The target is a type II toxin-antitoxin system RelE/ParE family toxin from Bacteroidota.

Target sequence: MAFEIVWTKRAVKGYDNIINYLESNWSDREISRFVIETNRFFESLMLHPELLRKSVRHKNLHRGPINPLTILTYRIKPRKKQIELINIRGARQKPLP

Starting minibinder: INEAELTPETREVLRQYMRAYIRLRLFSVSSSPAAAKAQAKLREKLRRLEKEAEGYLKEGGLGSKFKEYIREIQEDVVSI

Folding the sequences together gives this model.
């Protein structure tokens, strides 16, 4: 049985916040590509649950960039074969003039 | 889609439809309760926007284009 992605409410809200930001700055086509590529990353994660580095301080958490704009925090639940998305936030760069 | 033939109201509804459809694709790899709840809200929003778009298109004499426009939006979202 393959691992499944499990969204928390915090992760849903975090990703929604990123998409809201992109809607102010990107075309709808660019945003769609961003979402498709992000889902491809989740598919890779389902095959390789330890793809991102484990946190030294929180041994059951993994964290890192999934793309230049997005930092993912997730937990692996091996008994349930689940990857629980804990938090998703922007890795925003400050705009230049 | 020839946006010059559309009223401002129709263009906005179709744009909101596209944005909701893009967000729905976010959850394509999950069946978790939070994802399912988000998907259900988006699917209800999509149904509402489709009804509004169909109404506006009929009022503008473009009712026969409704299915074509929805299909084009969906294809645009999934193409890369």
């Amino acid at each position: 049985m393959a691992f499944e992605i499990v969204w928390t409410k915090r992760a849903v809200k975090g990703y929604d916040n990123i998409i809201n930001y992109l809607e102010s700055n990107w075309s709808d086509r660019e945003i769609s590509r961003f979402v498709i590529e992000t889902n491809r990353f989740f598919e890779s994660l389902m095959l390789h649950p330890e793809l991102l580095r484990k946190s030294v301080r929180h041994k059951n958490l993994h964290r890192g960039p999934i793309n230049p704009l997005t930092i993912l925090t997730y937990r692996i639940k091996p008994r349930k074969k689940q990857i629980e998305l804990i938090n998703i936030r922007g890795a925003r760069q400050k705009p230049l003039p | 889609i020839n946006e010059a033939e559309l009223t401002p109201e129709t263009r906005e509804v179709l744009r909101q439809y596209m944005r909701a459809y893009i967000r729905l694709r976010l959850f394509s790899v999950s069946s978790s309760p939070a994802a399912a709840k988000a998907q259900a809200k988006l699917r209800e929003k999509l149904r509402r926007l489709e009804k509004e778009a169909e109404g506006y298109l009929k009022e503008g004499g473009l009712g026969s284009k409704f299915k074509e426009y929805i299909r084009e939006i969906q294809e645009d979202v999934v193409s890369i």

All structures and binding effects described here are computed estimates that would need confirming by experiment.

## Mutant 1: R25->N and S32->Y

With R25->N and S32->Y, the interface is predicted to become weaker than in the starting binder, our first reference. Binder R25, in helix 1, makes a backbone hydrogen bond to target N39, while binder loop residue S32 rests against target V6 and hydrogen-bonds to the backbone of target W7. The mutant has no reliably modelled binding position. Tyrosine may crowd the loop, but either replacement could be responsible.

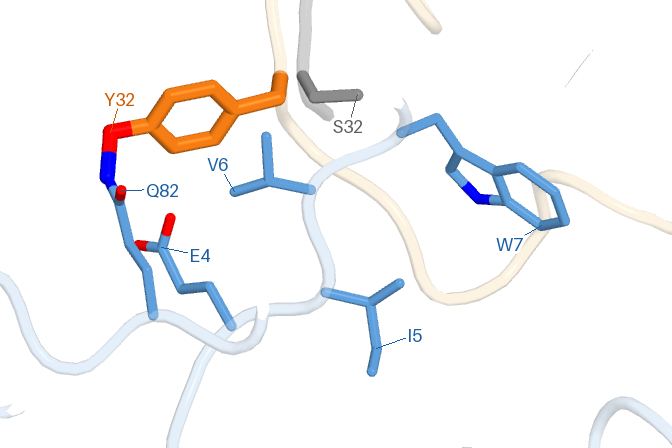
Binder S32->Y near target E4, I5, V6, W7 and Q82, with the old side chain gray, the new one orange and target residues blue. These views use one predicted model apiece and draw its polar contacts as dashes; the text counts only contacts that most of the models share.

## Mutant 2: R19->K

The binder with R19->K is expected to bind less avidly than the reference. From helix 1, R19 lies against target E23 and forms a salt bridge with target D28. Lysine keeps the charge, yet the binder's placement becomes uncertain, suggesting that arginine's reach and broad, flat tip matter too.

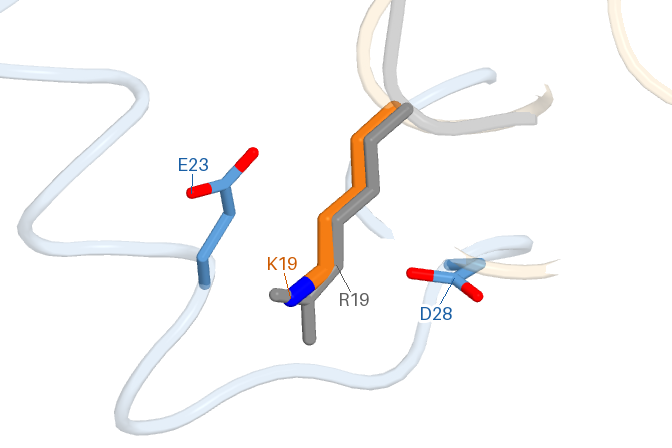
Binder R19->K beside target E23 and D28.

## Mutant 3: R19->Y

Given R19->Y, the mutant is expected to fall short of the reference in binding. Tyrosine can donate a hydrogen bond but cannot reproduce the salt bridge to target D28, which may be why no convincing complex emerges.

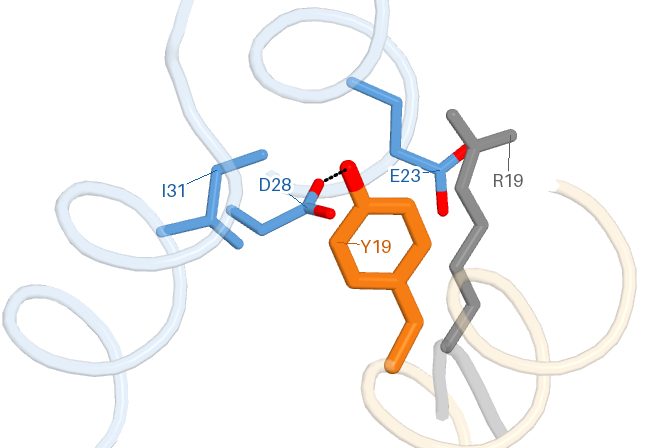
Binder R19->Y with target E23, D28 and I31.

## Mutant 4: R15->E

Relative to the reference, R15->E is predicted to give a roughly equivalent binder. This helix 1 replacement turns a salt bridge with target D28 into a close approach of negative charges, while binder S31 gains a hydrogen bond to target E4. The R15 bridge seems dispensable, though the reference stays unchanged.

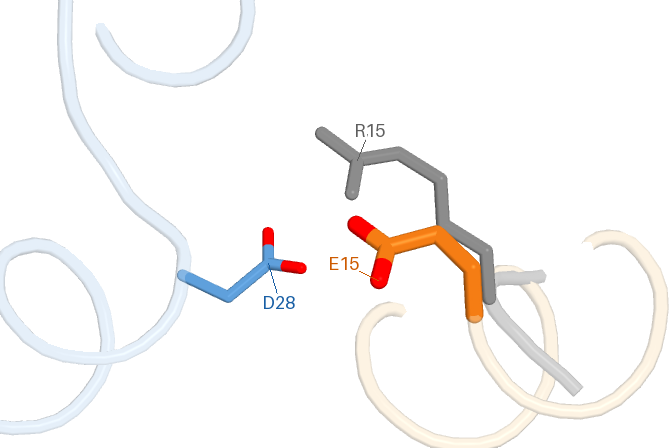
Binder R15->E next to target D28.

## Mutant 5: V29->L and D76->E

The prediction for V29->L with D76->E is about affinity-neutral, so neither is kept. In the binder's loop, V29 contacts target F42 and E43, whereas leucine reaches target M46. Position 76, in helix 3, has no consistent target contact before or after. Elsewhere, binder L26 gains packing while M18 and I22 lose some, so the changes may offset one another.

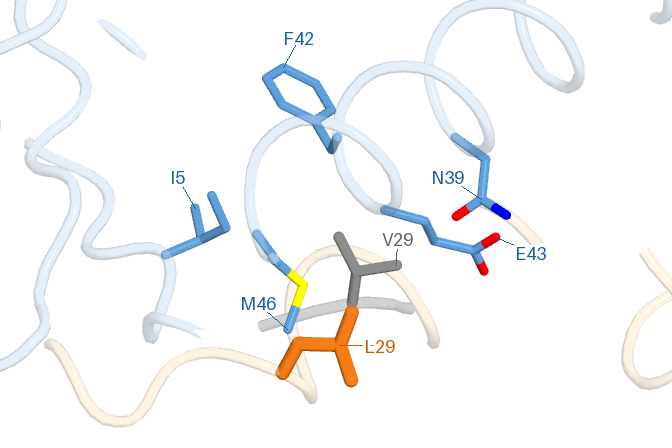
Binder V29->L among target I5, N39, F42, E43 and M46.

## Mutant 6: S30->F

Computationally, the binder carrying S30->F binds less favorably than the reference. Loop residue S30 sits against target I5 and hydrogen-bonds to its backbone. Phenylalanine leaves the binder without a dependable placement, perhaps because its ring is too bulky for this stretch of loop.

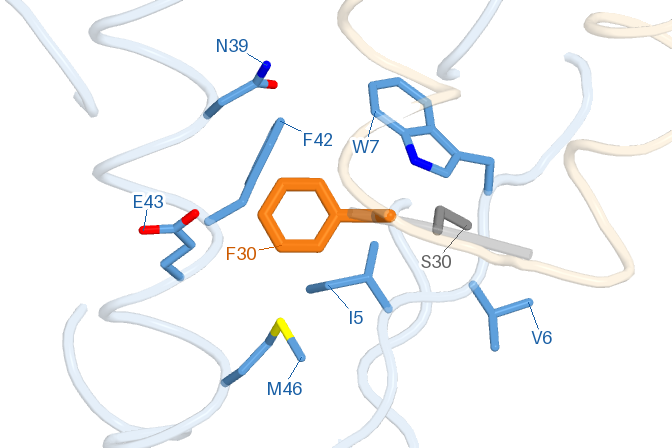
Binder S30->F with target I5, V6, W7, N39, F42, E43 and M46.

## Mutant 7: R19->F

Under R19->F, the interface is predicted to weaken. Phenylalanine offers no charge to target E23 and D28, and the bound arrangement is again uncertain. Together, the lysine, tyrosine and phenylalanine results suggest that this acidic patch prefers both the charge and the shape of arginine.

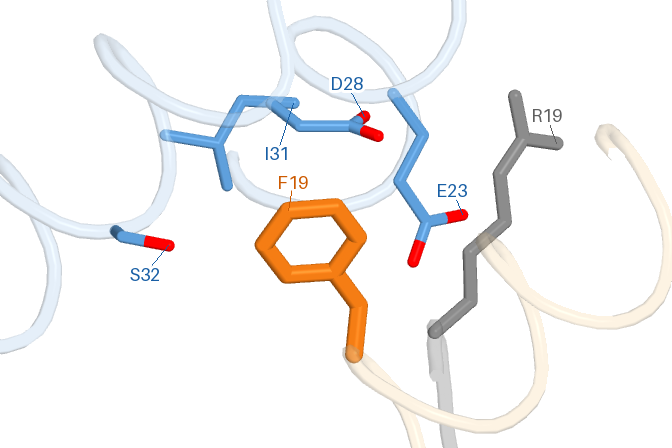
Binder R19->F near target E23, D28, I31 and S32.

## Mutant 8: R25->D

The binder with R25->D is expected to hold the target less tightly than the reference. The original hydrogen bond to target N39 involves backbone, and the mutant's contacts cannot be trusted, so the cause is unclear. Aspartate's low helix propensity is one possibility.

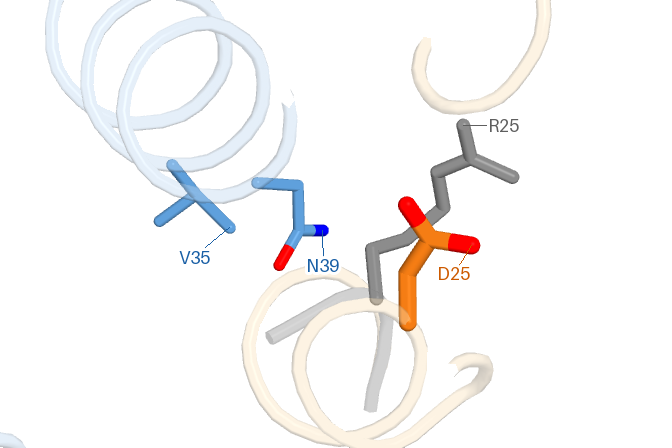
Binder R25->D beside target V35 and N39.

## Mutant 9: S30->G

Given S30->G, the mutant is expected to far surpass the reference in binding, and it becomes the new reference. Glycine gives up serine's hydrogen bond and only grazes target I5 and W7. Its neighbors gain, however: binder V29 makes a backbone hydrogen bond to target W7, and binder S31 pairs backbone to backbone with target I5.

Glycine's small size and flexibility probably let the loop settle along the target's strand, outweighing some lost packing on target V6 and W7.

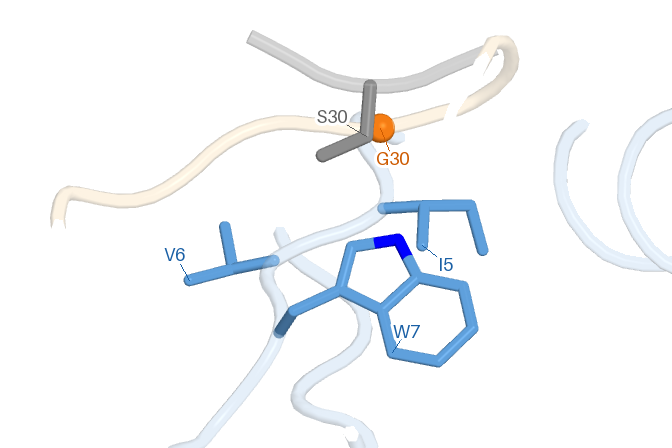
Binder S30->G alongside target I5, V6 and W7.

## Mutant 10: V29->L

Relative to the new reference, V29->L is predicted to make a poorer binder. Leucine keeps valine's backbone hydrogen bond to target W7 and its packing against target N39, F42 and E43, but loses target I5. The replacement was tolerated alongside D76->E when position 30 was serine, so the glycine loop may be choosier about shape.

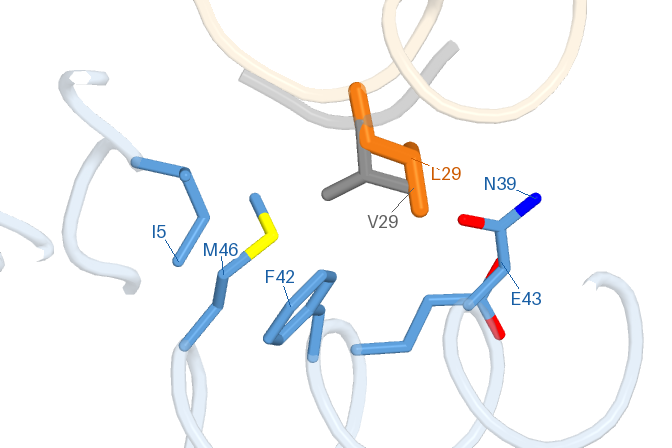
Binder V29->L with target I5, N39, F42, E43 and M46.

## Mutant 11: V77->P

The prediction for V77->P is strongly affinity-reducing. V77, in helix 3, makes a backbone hydrogen bond to target S32, a residue that proline hardly reaches. Proline lacks a backbone NH and may distort the end of this helix.

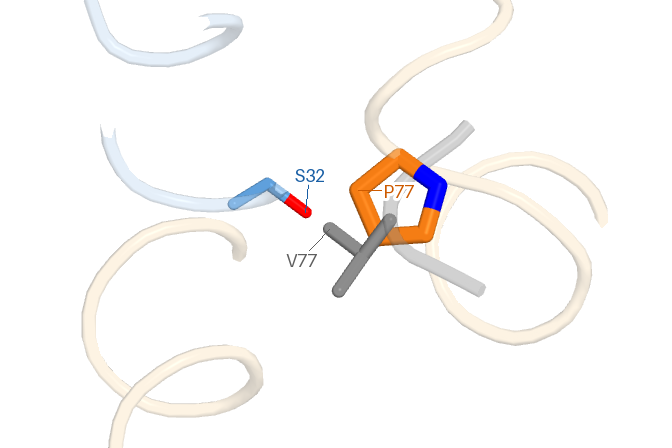
Binder V77->P next to target S32.

## Mutant 12: G30->W

Computationally, the binder carrying G30->W binds far less favorably than the reference. Where glycine makes little contact, tryptophan presses against target I5, W7, F42 and M46 and hydrogen-bonds to target N39. But the hydrogen bonds from binder S28 to target N39 and from binder V29 to target W7 disappear. The loop's fit apparently matters more than the added packing.

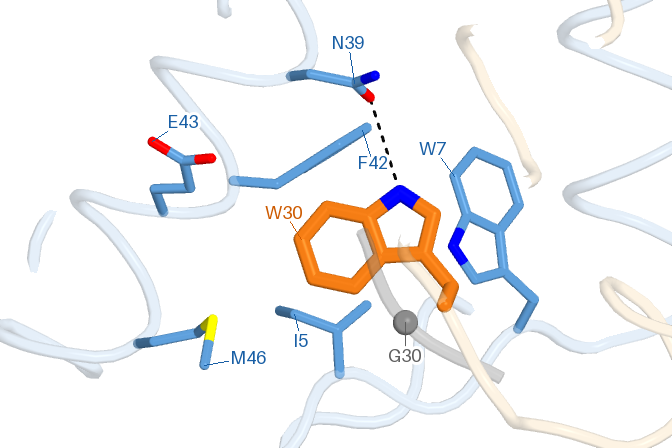
Binder G30->W among target I5, W7, N39, F42, E43 and M46.

## Mutant 13: L26->Y

Under L26->Y, the interface is predicted to become much weaker. L26, in helix 1, nestles against target Y15, I19 and V35. Tyrosine keeps those contacts and adds a hydrogen bond to target D16, but binder S28 loses its bond to target N39. The larger ring may nudge the adjoining loop out of place.

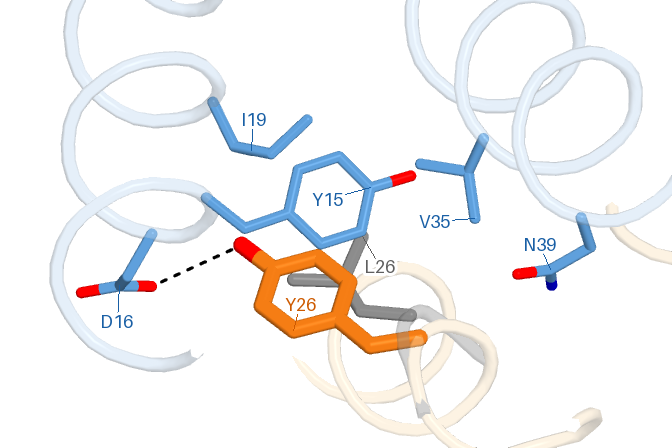
Binder L26->Y with target Y15, D16, I19, V35 and N39.

## Mutant 14: L26->A

The binder with L26->A is expected to bind more avidly than the reference, and the replacement is kept alongside G30. Alanine loses target I19 but still touches target Y15 and V35. Meanwhile, binder I22 gains packing on target V35, and binder R23 hydrogen-bonds to the backbone of target D16. A smaller side chain plausibly lets helix 1 seat better, which also fits the tyrosine result.

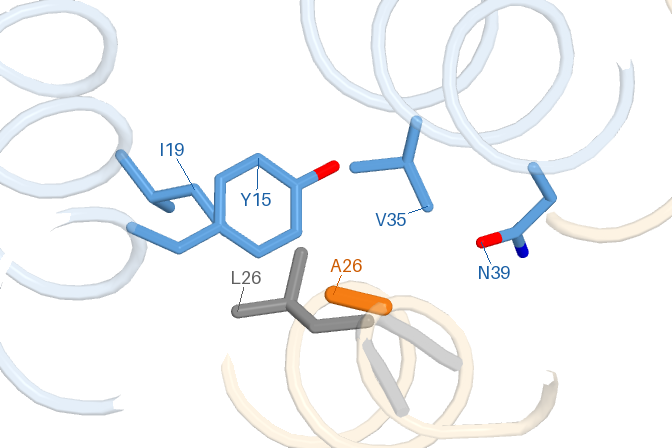
Binder L26->A near target Y15, I19, V35 and N39.

## Mutant 15: R25->I and I80->Q

Given R25->I and I80->Q, the mutant is expected to outdo the reference in binding, and both are carried forward. I25 retains the backbone hydrogen bond to target N39 and adds hydrophobic contact with target V35. At the binder's C-terminus, I80 only skims the target, whereas glutamine lies against target S32, R33 and I36 and hydrogen-bonds to that arginine.

Binder R23 loses its new bond to the target D16 backbone, and binder V77 trades its hydrogen bond for packing. Since the replacements come together, neither can take the credit alone.

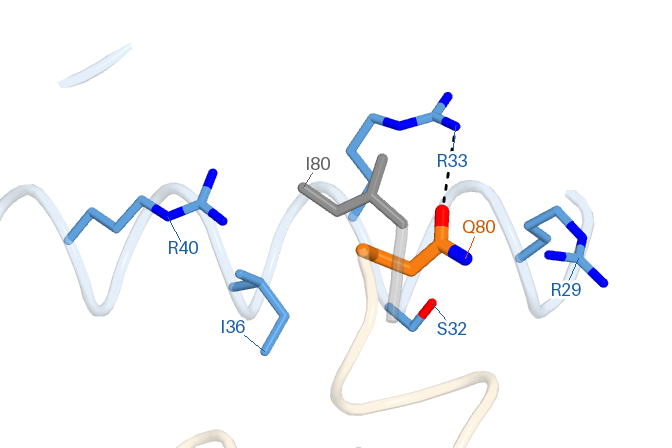
Binder I80->Q with target R29, S32, R33, I36 and R40.

## Mutant 16: F27->I and Q80->E

Relative to the reference, F27->I with Q80->E gives a binder of about equal predicted strength, and neither is kept. In helix 1, F27 covers target W7, V12 and Y15, while isoleucine reaches only W7. Binder E80 exchanges the hydrogen bond to target R33 for a salt bridge with target R29. The effects may cancel, or both may be small.

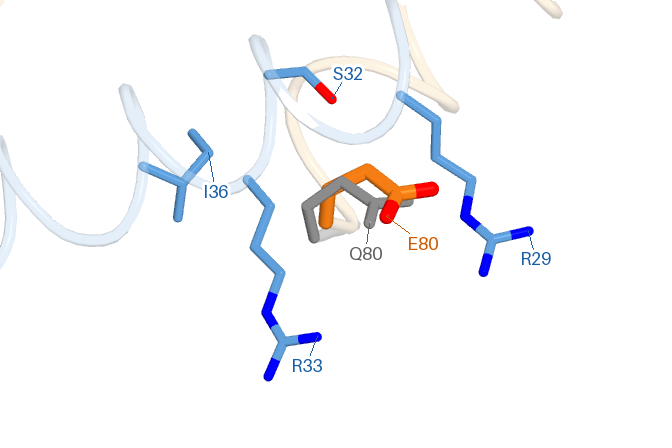
Binder Q80->E beside target R29, S32, R33 and I36.

## What this target wants

The best design overall is mutant 15, which carries R25->I, L26->A, S30->G and I80->Q and is predicted to bind far better than the start, with a confidently modelled interface.

Final sequence: INEAELTPETREVLRQYMRAYIRLIAFSVGSSPAAAKAQAKLREKLRRLEKEAEGYLKEGGLGSKFKEYIREIQEDVVSQ

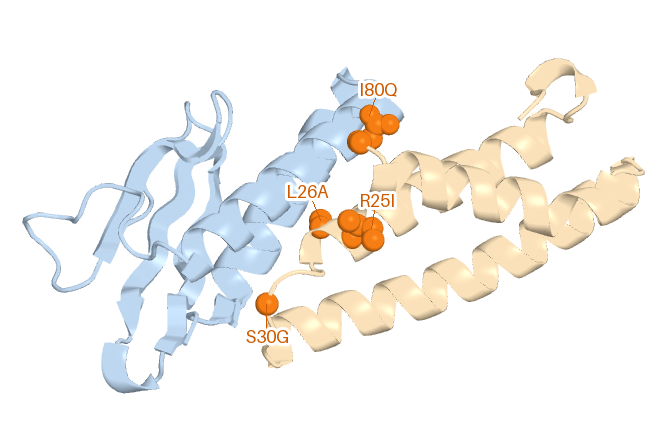
The final complex, with the target pale blue, the binder pale orange and side chains that differ from the start shown as orange spheres.

Along binder helix 1, the predictions favor arginine at position 19, which joins R23 in meeting the acidic target residues D16, E23 and D28. Nonpolar binder residues I22, I25 and A26 gather around target V35, with a small side chain preferred at 26. Binder F27 covers target W7, though its ring may not be essential.

In the binder's loop, they favor glycine at 30 and valine at 29, with V29, S31 and S32 hydrogen-bonding along the target's strand and S28 reaching target N39. At the C-terminal end, binder V77 meets target S32, and position 80 accommodates glutamine or glutamate beside the target's arginines.

The predictions argue against lysine or aromatic rings at binder position 19, aspartate at 25, proline at 77, and bulky rings at 26 or 30, where extra contact can come at the expense of the loop's hydrogen bonds.